# Fitting a minibinder to a polar helical surface

How does a small protein grip a surface that is content to face water? This site on Biogenesis of lysosome-related organelles complex 1 subunit 5, from Solitalea, is helical and mostly polar, with acids, bases and amides around a few greasy side chains. Any polar group that a binder buries gives up water and needs a partner in return.

The target sequence: MNGTKQATDLHDEIAEWKNMVSLVRDELKGFNNSLQEVAKKSTSNDVKPFIEHFQNQFIRQNEVSDELFHDLKQVDKAVKLKAEGVEESEVDHLIENDQAALRDRTDSYQRIFNELKSEYNNFLTKHKN

The starting design, an 83-residue minibinder: MSLAEELYERARRIRREVEADGGDRYEVREAFLEYLVEEFGLDEEEFERLRRVALAALIRLYFSTEEFQREAFRELAAAIEAR

Computed backbone of the complex, before any changes:
């Protein structure tokens, strides 16, 4: 039952990746709220370009997360059809070809987000004082 | 009602309708972009210029206060009027 086991394993991975996206979204919301507080308190032209940079980056990370979540949802639908016994070449193609690409995209997104998070926390430390 | 208010209310309506059907944020985005193209008769060049401003406004629905949401939609309206 290699196909069924493989589909079940992929479903578990997709669930973990969806959870990661949800956590990133929650953190981005918190980052945006703190950035708005910095923007309210700052009158400095020196700080304004950094505020704009982070605003743009948070929007970008949300945009990418929405695309990733949607694609994860579509592949998970194919995984569910396979587990229910649907035999279509399009379903098999999605599972086999998209799994590696989705893992790569998810890993890359998480790495880029963690880099942005570190950059933003450094900004907060430097400019909140 | 100003253009900014019309856009804001339409985006909120589209979000409610798509989410009620089980749609995700990507589907909300696609529905709103389609509405803009059709409502304002955007050609390809106009759409590409407006797309980023529209996305920025939509994303603010999910993580900004109402004041900042309305500001983002005023920016979108201004961009449409300037096209």
């Amino acid at each position: 039952m290699n196909g069924t086991k493989q589909a079940t394993d992929l479903h578990d991975e997709i669930a973990e990746w969806k959870n990661m996206v949800s956590l990133v979204r929650d953190e981005l919301k918190g980052f945006n709220n703190s950035l708005q507080e910095v923007a309210k308190k700052s009158t400095s032209n020196d700080v304004k370009p950094f505020i704009e940079h982070f605003q743009n980056q948070f929007i970008r990370q949300n945009e990418v997360s929405d695309e990733l979540f949607h694609d994860l949802k579509q592949v998970d639908k194919a995984v569910k059809l396979k587990a229910e016994g649907v035999e279509e070449s399009e379903v098999d193609h999605l599972i086999e070809n998209d799994q590696a690409a989705l893992r790569d995209r998810t890993d890359s997104y998480q790495r880029i987000f963690n880099e942005l998070k570190s950059e933003y926390n450094n900004f907060l430390t430097k400019h909140k004082n | 009602m100003s253009l900014a208010e019309e856009l804001y209310e339409r985006a909120r309506r589209i979000r409610r309708e798509v989410e009620a059907d089980g749609g995700d944020r990507y589907e909300v985005r696609e529905a709103f972009l389609e509405y803009l193209v059709e409502e304002f008769g955007l050609d390809e060049e106009e759409f590409e210029r407006l797309r980023r401003v529209a996305l920025a406004a939509l994303i603010r629905l999910y993580f900004s206060t109402e004041e900042f949401q309305r500001e983002a939609f005023r920016e979108l309206a201004a961009a449409i009027e300037a096209r």

All structures and binding outcomes here are computed predictions, with no laboratory measurement behind them. Each candidate is built from the best design so far, the incumbent, and compared with it. Target residues are always labelled as such; all others belong to the binder.

## 1. R25Y, Y26S, E48R, A56D

R25 lies against target D66 and the like-charged target R25, Y26 against target E67 and H70, and A56 against target I59. E48 has no steady partner.

The candidate comes out far behind in the prediction, with no reliable placement on the target. Losing the Y26 ring or putting an acid beside an isoleucine could be costly, but the mutations cannot be judged separately.

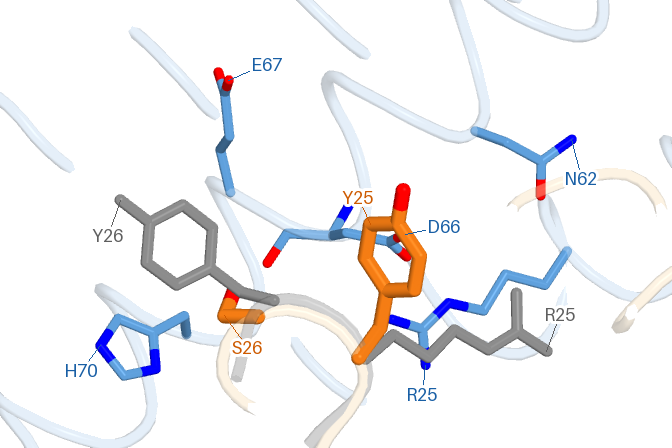
R25Y and Y26S overlaid on the earlier pose near target R25, D66, E67 and H70, with old side chains gray, new ones orange and target residues blue. The close-ups each come from a single predicted structure, whose polar contacts are dashed; the discussion ignores those that don't recur across predictions.

## 2. E27Y

In helix 2, E27 rests on target H70 and forms a salt bridge with target K73.

This mutation alone puts the candidate far behind, and its predicted position becomes uncertain. Tyrosine is bulkier and uncharged, so the lost pairing with lysine is a likely cause.

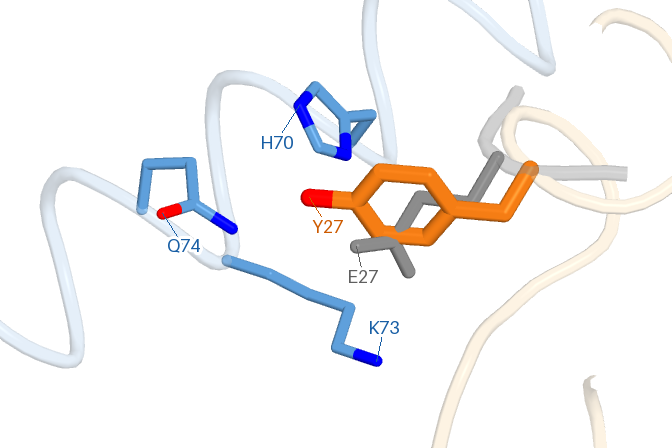
E27Y with target H70, K73 and Q74.

## 3. Y26R, E27R

These neighbours both touch target H70, while Y26 also meets target E67 and E27 pairs with target K73.

The prediction leaves the double arginine far behind, without a dependable pose. Reversing the charge beside target K73 plausibly turns attraction into repulsion, though the missing ring may matter too.

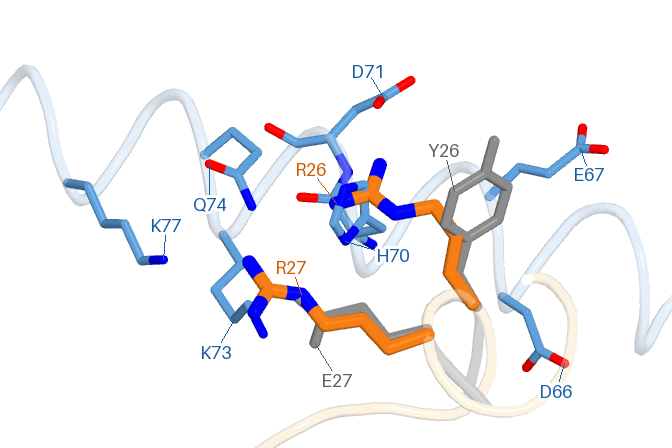
Y26R and E27R overlaid on the earlier pose near target E67, H70 and K73.

## 4. L55R, A56S

In helix 3, L55 only grazes target E63, and A56 sits against target I59.

The candidate comes out about level, so the incumbent stays. R55 forms salt bridges with target E63 and E67, and F63 gains contact with target F58 and I59. However, S56 hardly reaches target I59, and R29 stops nestling against target E67. Gains and losses may cancel, and exposed salt bridges often add little.

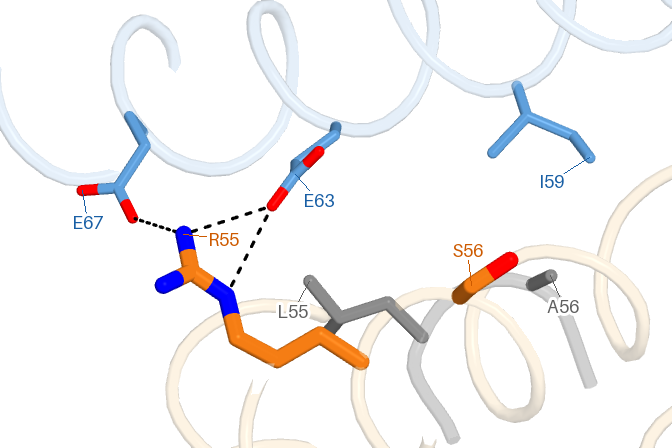
L55R and A56S with target I59, E63 and E67.

## 5. R52I, F68Q

R52 makes a salt bridge with target E63, and F68, in helix 4, leans on target Q36.

This pair comes out behind in the prediction. I52 finds target I59 and Y26 gains target D66, but the bridge is gone and Q68 only skims target Q36. Binder I59 also loses target E63, and F63 loses target N62. The new contacts apparently fail to repay these losses, though either mutation could be responsible.

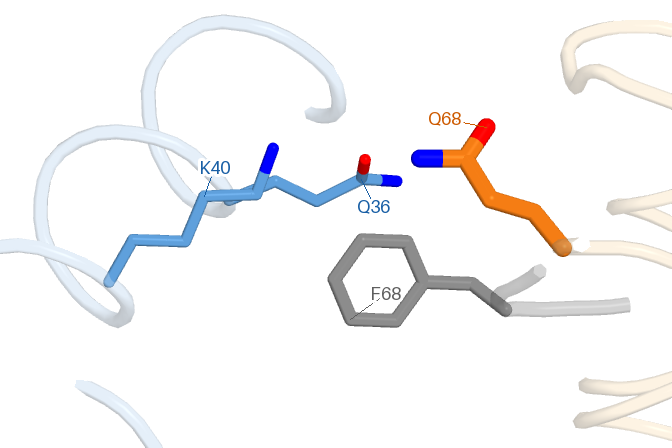
F68Q with target Q36 and K40.

## 6. D24P

From the loop before helix 2, D24 touches and hydrogen-bonds to target H70 and forms a salt bridge with target K73.

Proline lands far behind, with no trustworthy predicted pose. It can make neither polar interaction, and its rigid ring may also distort the loop.

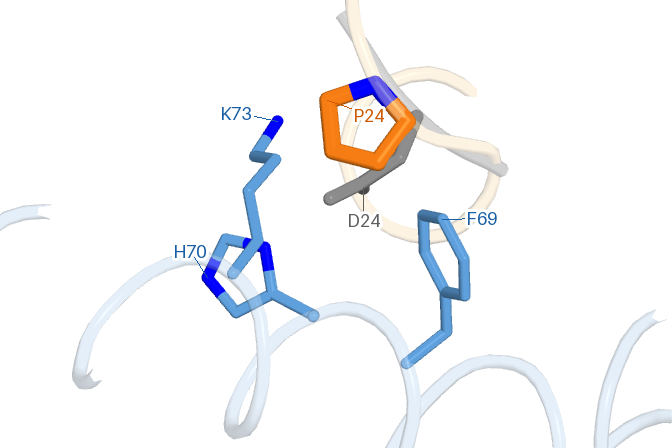
D24P overlaid on the earlier pose near target F69, H70 and K73.

## 7. G23N, R25Y, S64L, F68L

G23 brushes target K73, R25 meets target R25 and D66, S64 hydrogen-bonds to target N32, and F68 touches target Q36.

The candidate finishes far behind, and the prediction cannot settle where it sits. Leucine cannot supply the serine's hydrogen bond, but with both ends of the interface altered, the cause stays open.

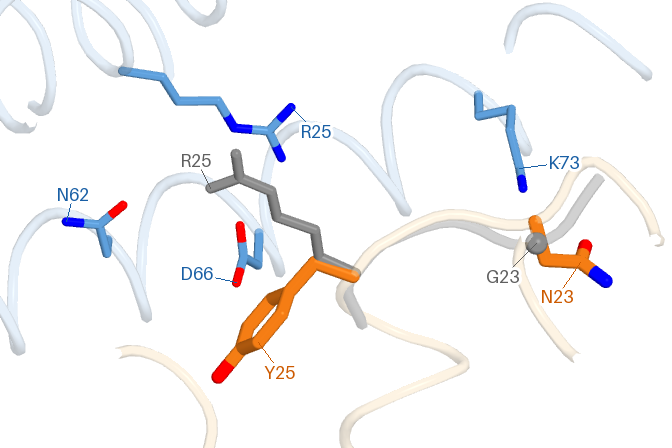
R25Y and G23N overlaid on the earlier pose near target R25, N62, D66 and K73.

## 8. Y26M

The Y26 ring lies across target E67 and H70.

Methionine comes out far behind in the prediction, with no clear docking position. Hydrophobic bulk seems insufficient here. The histidine may need a flat aromatic neighbour, which the earlier serine and arginine variants also lack.

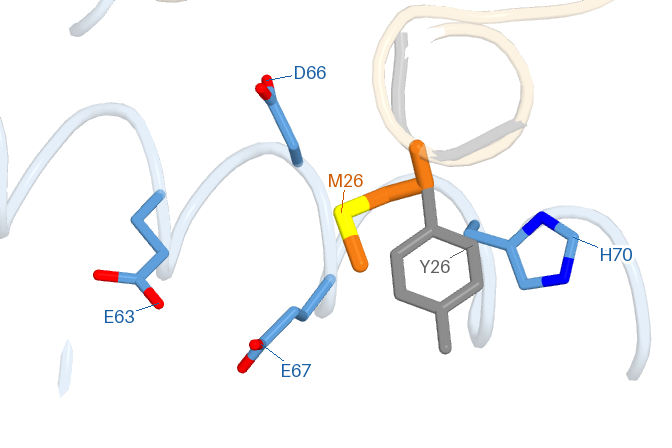
Y26M overlaid on the earlier pose near target D66, E67 and H70.

## 9. R25W, R60A

R25 contacts target R25 and D66, while R60 lightly touches target N32, Q36 and Q55.

The prediction puts this pair far behind and yields no convincing complex. Every aromatic at position 25 so far accompanies a steep drop, hinting that arginine suits target D66 despite the nearby positive charge. None of those mutations is tested alone, however.

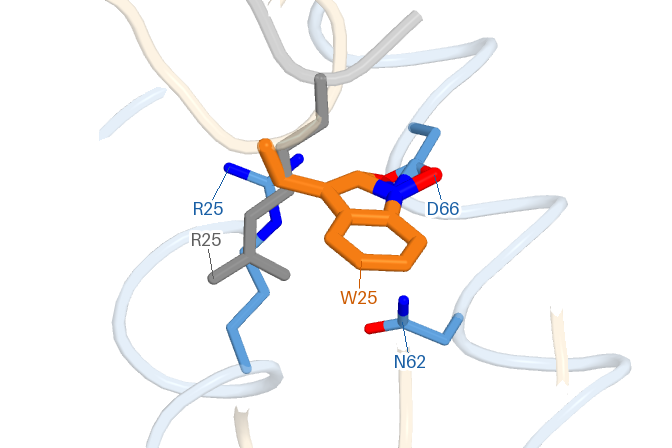
R25W with target R25, N62 and D66.

## 10. F63M

At the end of helix 3, F63 presses against target K29, N32 and N62, and its backbone hydrogen-bonds to target N32.

Methionine comes out ahead in the prediction and becomes the incumbent. M63 keeps both the side-chain contact and the backbone bond with target N32, while letting go of target K29 and N62. A slim, flexible chain may fit among these polar residues more easily than a rigid ring.

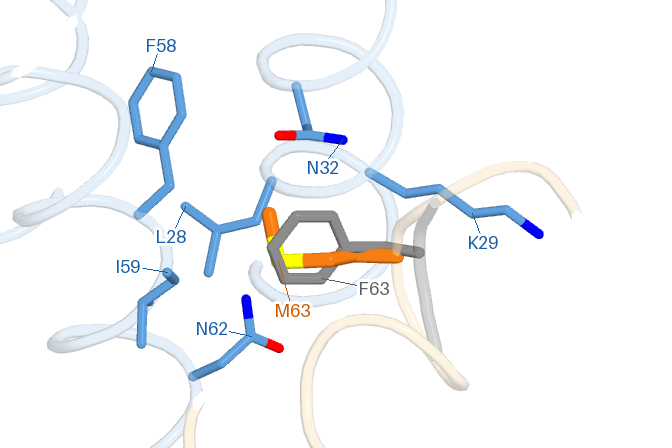
F63M with target K29, N32, F58 and N62.

## 11. Y26V, E27H

Y26 covers target E67 and H70, and E27 touches the same histidine while pairing with target K73.

The candidate falls far behind, its predicted placement unreliable. Valine lacks the ring and histidine the negative charge, and earlier single mutations suggest that either loss could be enough.

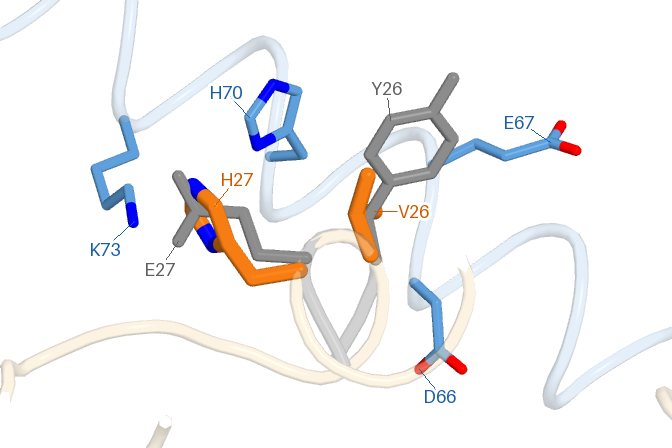
Y26V and E27H overlaid on the earlier pose near target E67, H70 and K73.

## 12. E71R

E71, in helix 4, has no lasting contact with the target.

The prediction is essentially unchanged, and the mutation is not kept. R71 finds no partner either, which probably explains why the charge reversal matters so little.

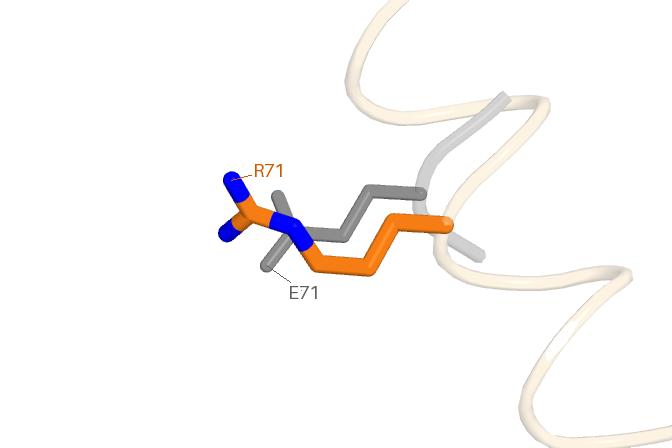
E71R, with no target residue close enough to draw.

## 13. R60N, F68M

In the incumbent, R60 grazes target N32, Q36 and I59, and F68 rests on target Q36 and K40.

Together the mutations come out ahead in the prediction, and both are carried forward. N60 only brushes target I59, while M68 holds target Q36 alone. Trimming bulky side chains may ease the fit, or removing a positive charge may help, but neither mutation can take sole credit.

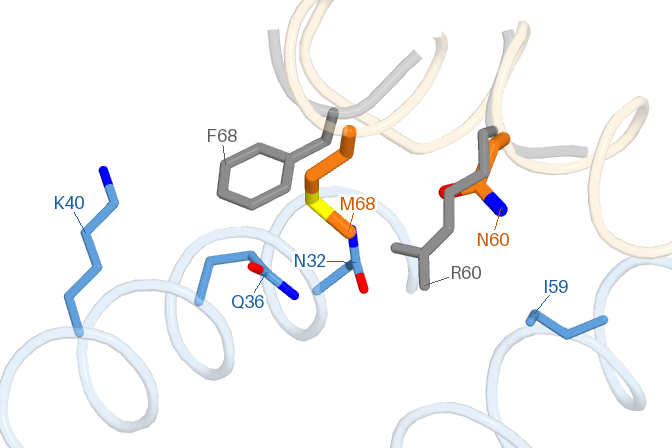
F68M and R60N with target N32, Q36, K40 and I59.

## 14. M63L

M63 now sits against target N32 and F58.

Leucine comes out behind, so methionine stays. L63 touches target K29, N32 and N62 and makes a backbone hydrogen bond to target N32, just as phenylalanine does, but misses target F58. An unbranched chain may be better able to reach that hydrophobic residue.

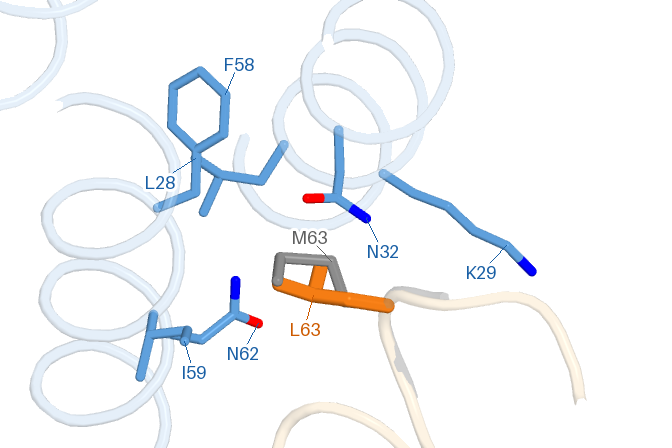
M63L with target K29, N32, F58 and N62.

## 15. E30M, L58M, T65A, E71R

Of these residues, only T65 touches the target, glancing off target N33 from its loop.

The candidate comes out ahead in the prediction, and the incumbent takes on all four mutations. None of the new side chains makes steady contact. Elsewhere, R29 gains a salt bridge with target D66, while R25 loses its own bridge to that residue and a hydrogen bond to target N62. The contacts do not clearly explain the gain, which may reflect a small shift in the binder's helices.

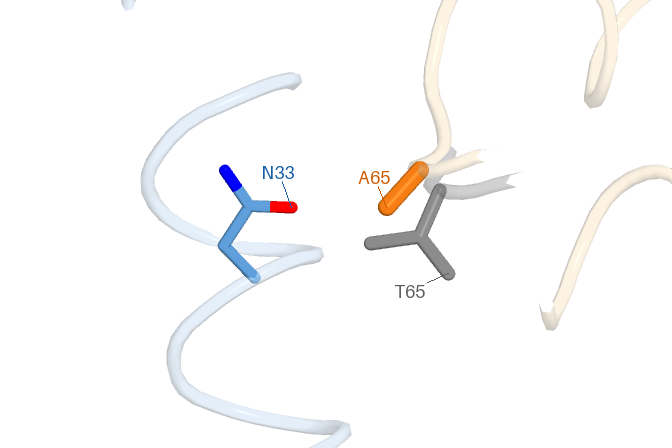
T65A with target N33.

## 16. E27R, I59F, Y62F, M63L

E27 meets target H70 and K73, and binder I59 lies against target I59 and N62. Y62 grazes target K29, and M63 touches target N32 and F58.

This set ends up far behind, with no credible predicted pose. It repeats the unfavourable M63L and again puts arginine beside target K73, so it says little about the two phenylalanines.

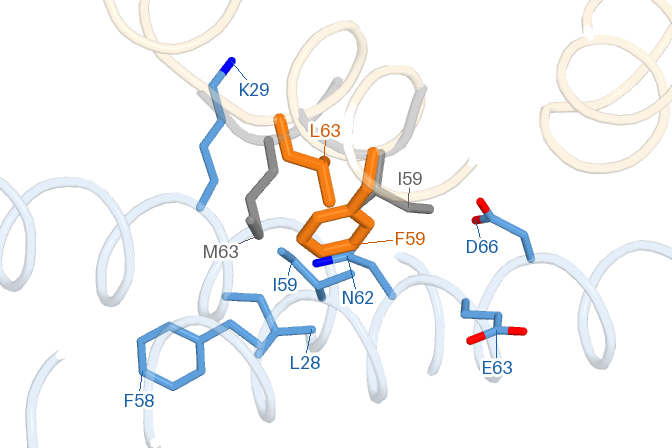
M63L and I59F overlaid on the earlier pose near target K29, F58, I59 and N62.

## 17. E67P

Binder E67, early in helix 4, just reaches target K40.

Proline comes out even with the incumbent and is not adopted. P67 has no steady contact, suggesting that the glancing one adds little. Proline is often tolerated in a helix's first turn.

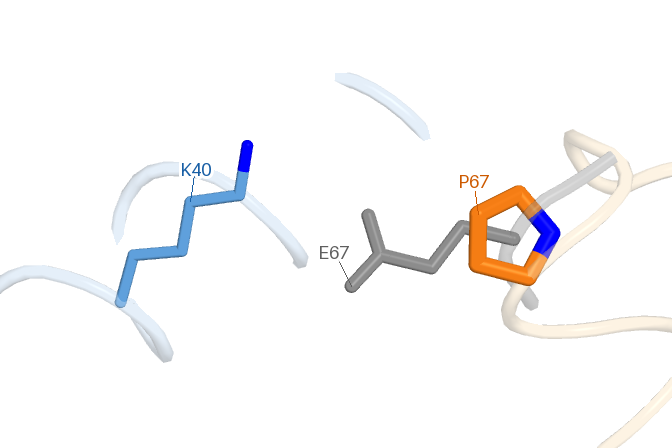
E67P with target K40.

## 18. D24S, A65I

D24 sits against target F69, H70 and K73, hydrogen-bonding to the histidine and pairing with the lysine. A65 has no regular partner.

The prediction places the candidate far behind. S24 keeps only the hydrogen bond to target H70, and I65 brushes target N33 and Q36. The salt bridges from E27 to target K73 and from R29 to target D66 also vanish. Losing the acid at position 24 probably loosens this network, although A65I may contribute.

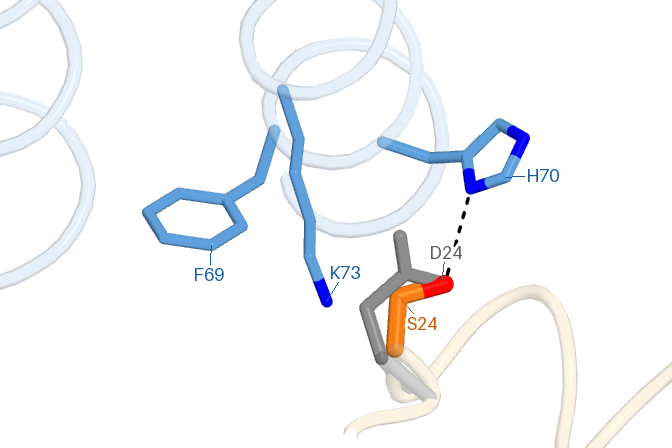
D24S with target F69, H70 and K73.

## 19. D24K, R29H, I59R, E67D

D24 engages target F69, H70 and K73. R29 bridges to target D66 and E67, and lies along target E63, hydrogen-bonding to its backbone. Binder I59 touches target I59 and N62, and binder E67 grazes target K40.

The candidate comes out far behind in the prediction, with no well-defined pose. Lysine facing lysine, a short histidine replacing R29 and a charge in a greasy contact could each do harm.

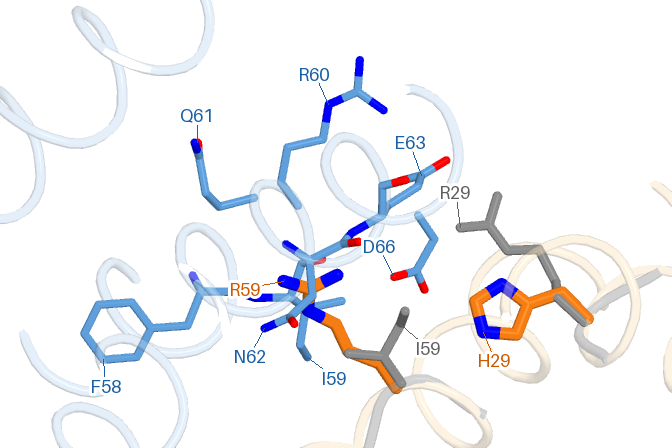
I59R and R29H overlaid on the earlier pose near target I59, N62, E63 and D66.

## What this target asks of a binder

The best design is candidate 15, which carries E30M, L58M, R60N, F63M, T65A, F68M and E71R. It comes out far ahead of the start in the prediction, with a confidently modelled interface.

Its sequence: MSLAEELYERARRIRREVEADGGDRYEVRMAFLEYLVEEFGLDEEEFERLRRVALAAMINLYMSAEEMQRRAFRELAAAIEAR

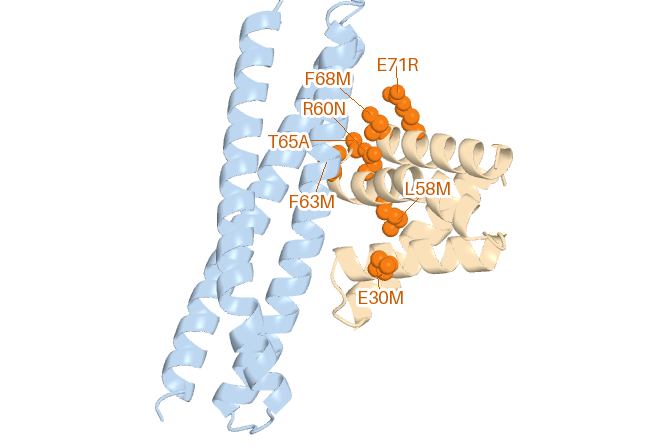
The final complex, with the target pale blue, the binder pale orange and side chains that differ from the start as orange spheres.

The predictions favor keeping the start of helix 2 and its preceding loop intact: acids at 24 and 27 for target H70 and K73, and tyrosine at 26 across target D66, E67 and H70. A single substitution at any of these positions can erase the predicted pose.

Arginines at 25, 29 and 52 face the acidic strip of target E63, D66 and E67. A56 and binder I59 supply compact hydrophobic contact with target I59, and S64 hydrogen-bonds to target N32. These look worth keeping, though each is mutated only in combination.

Toward the other end, the predictions favor flexible, nonpolar side chains. Methionine at 63, against target N32 and F58, does better than phenylalanine or leucine. Methionine at 68, against target Q36, is favored together with asparagine at 60.

They argue against removing or reversing the negative charges near target K73, giving up the ring at 26, and probably placing aromatics at 25 or charges against target I59. Extra contacts alone do not promise stronger predicted binding.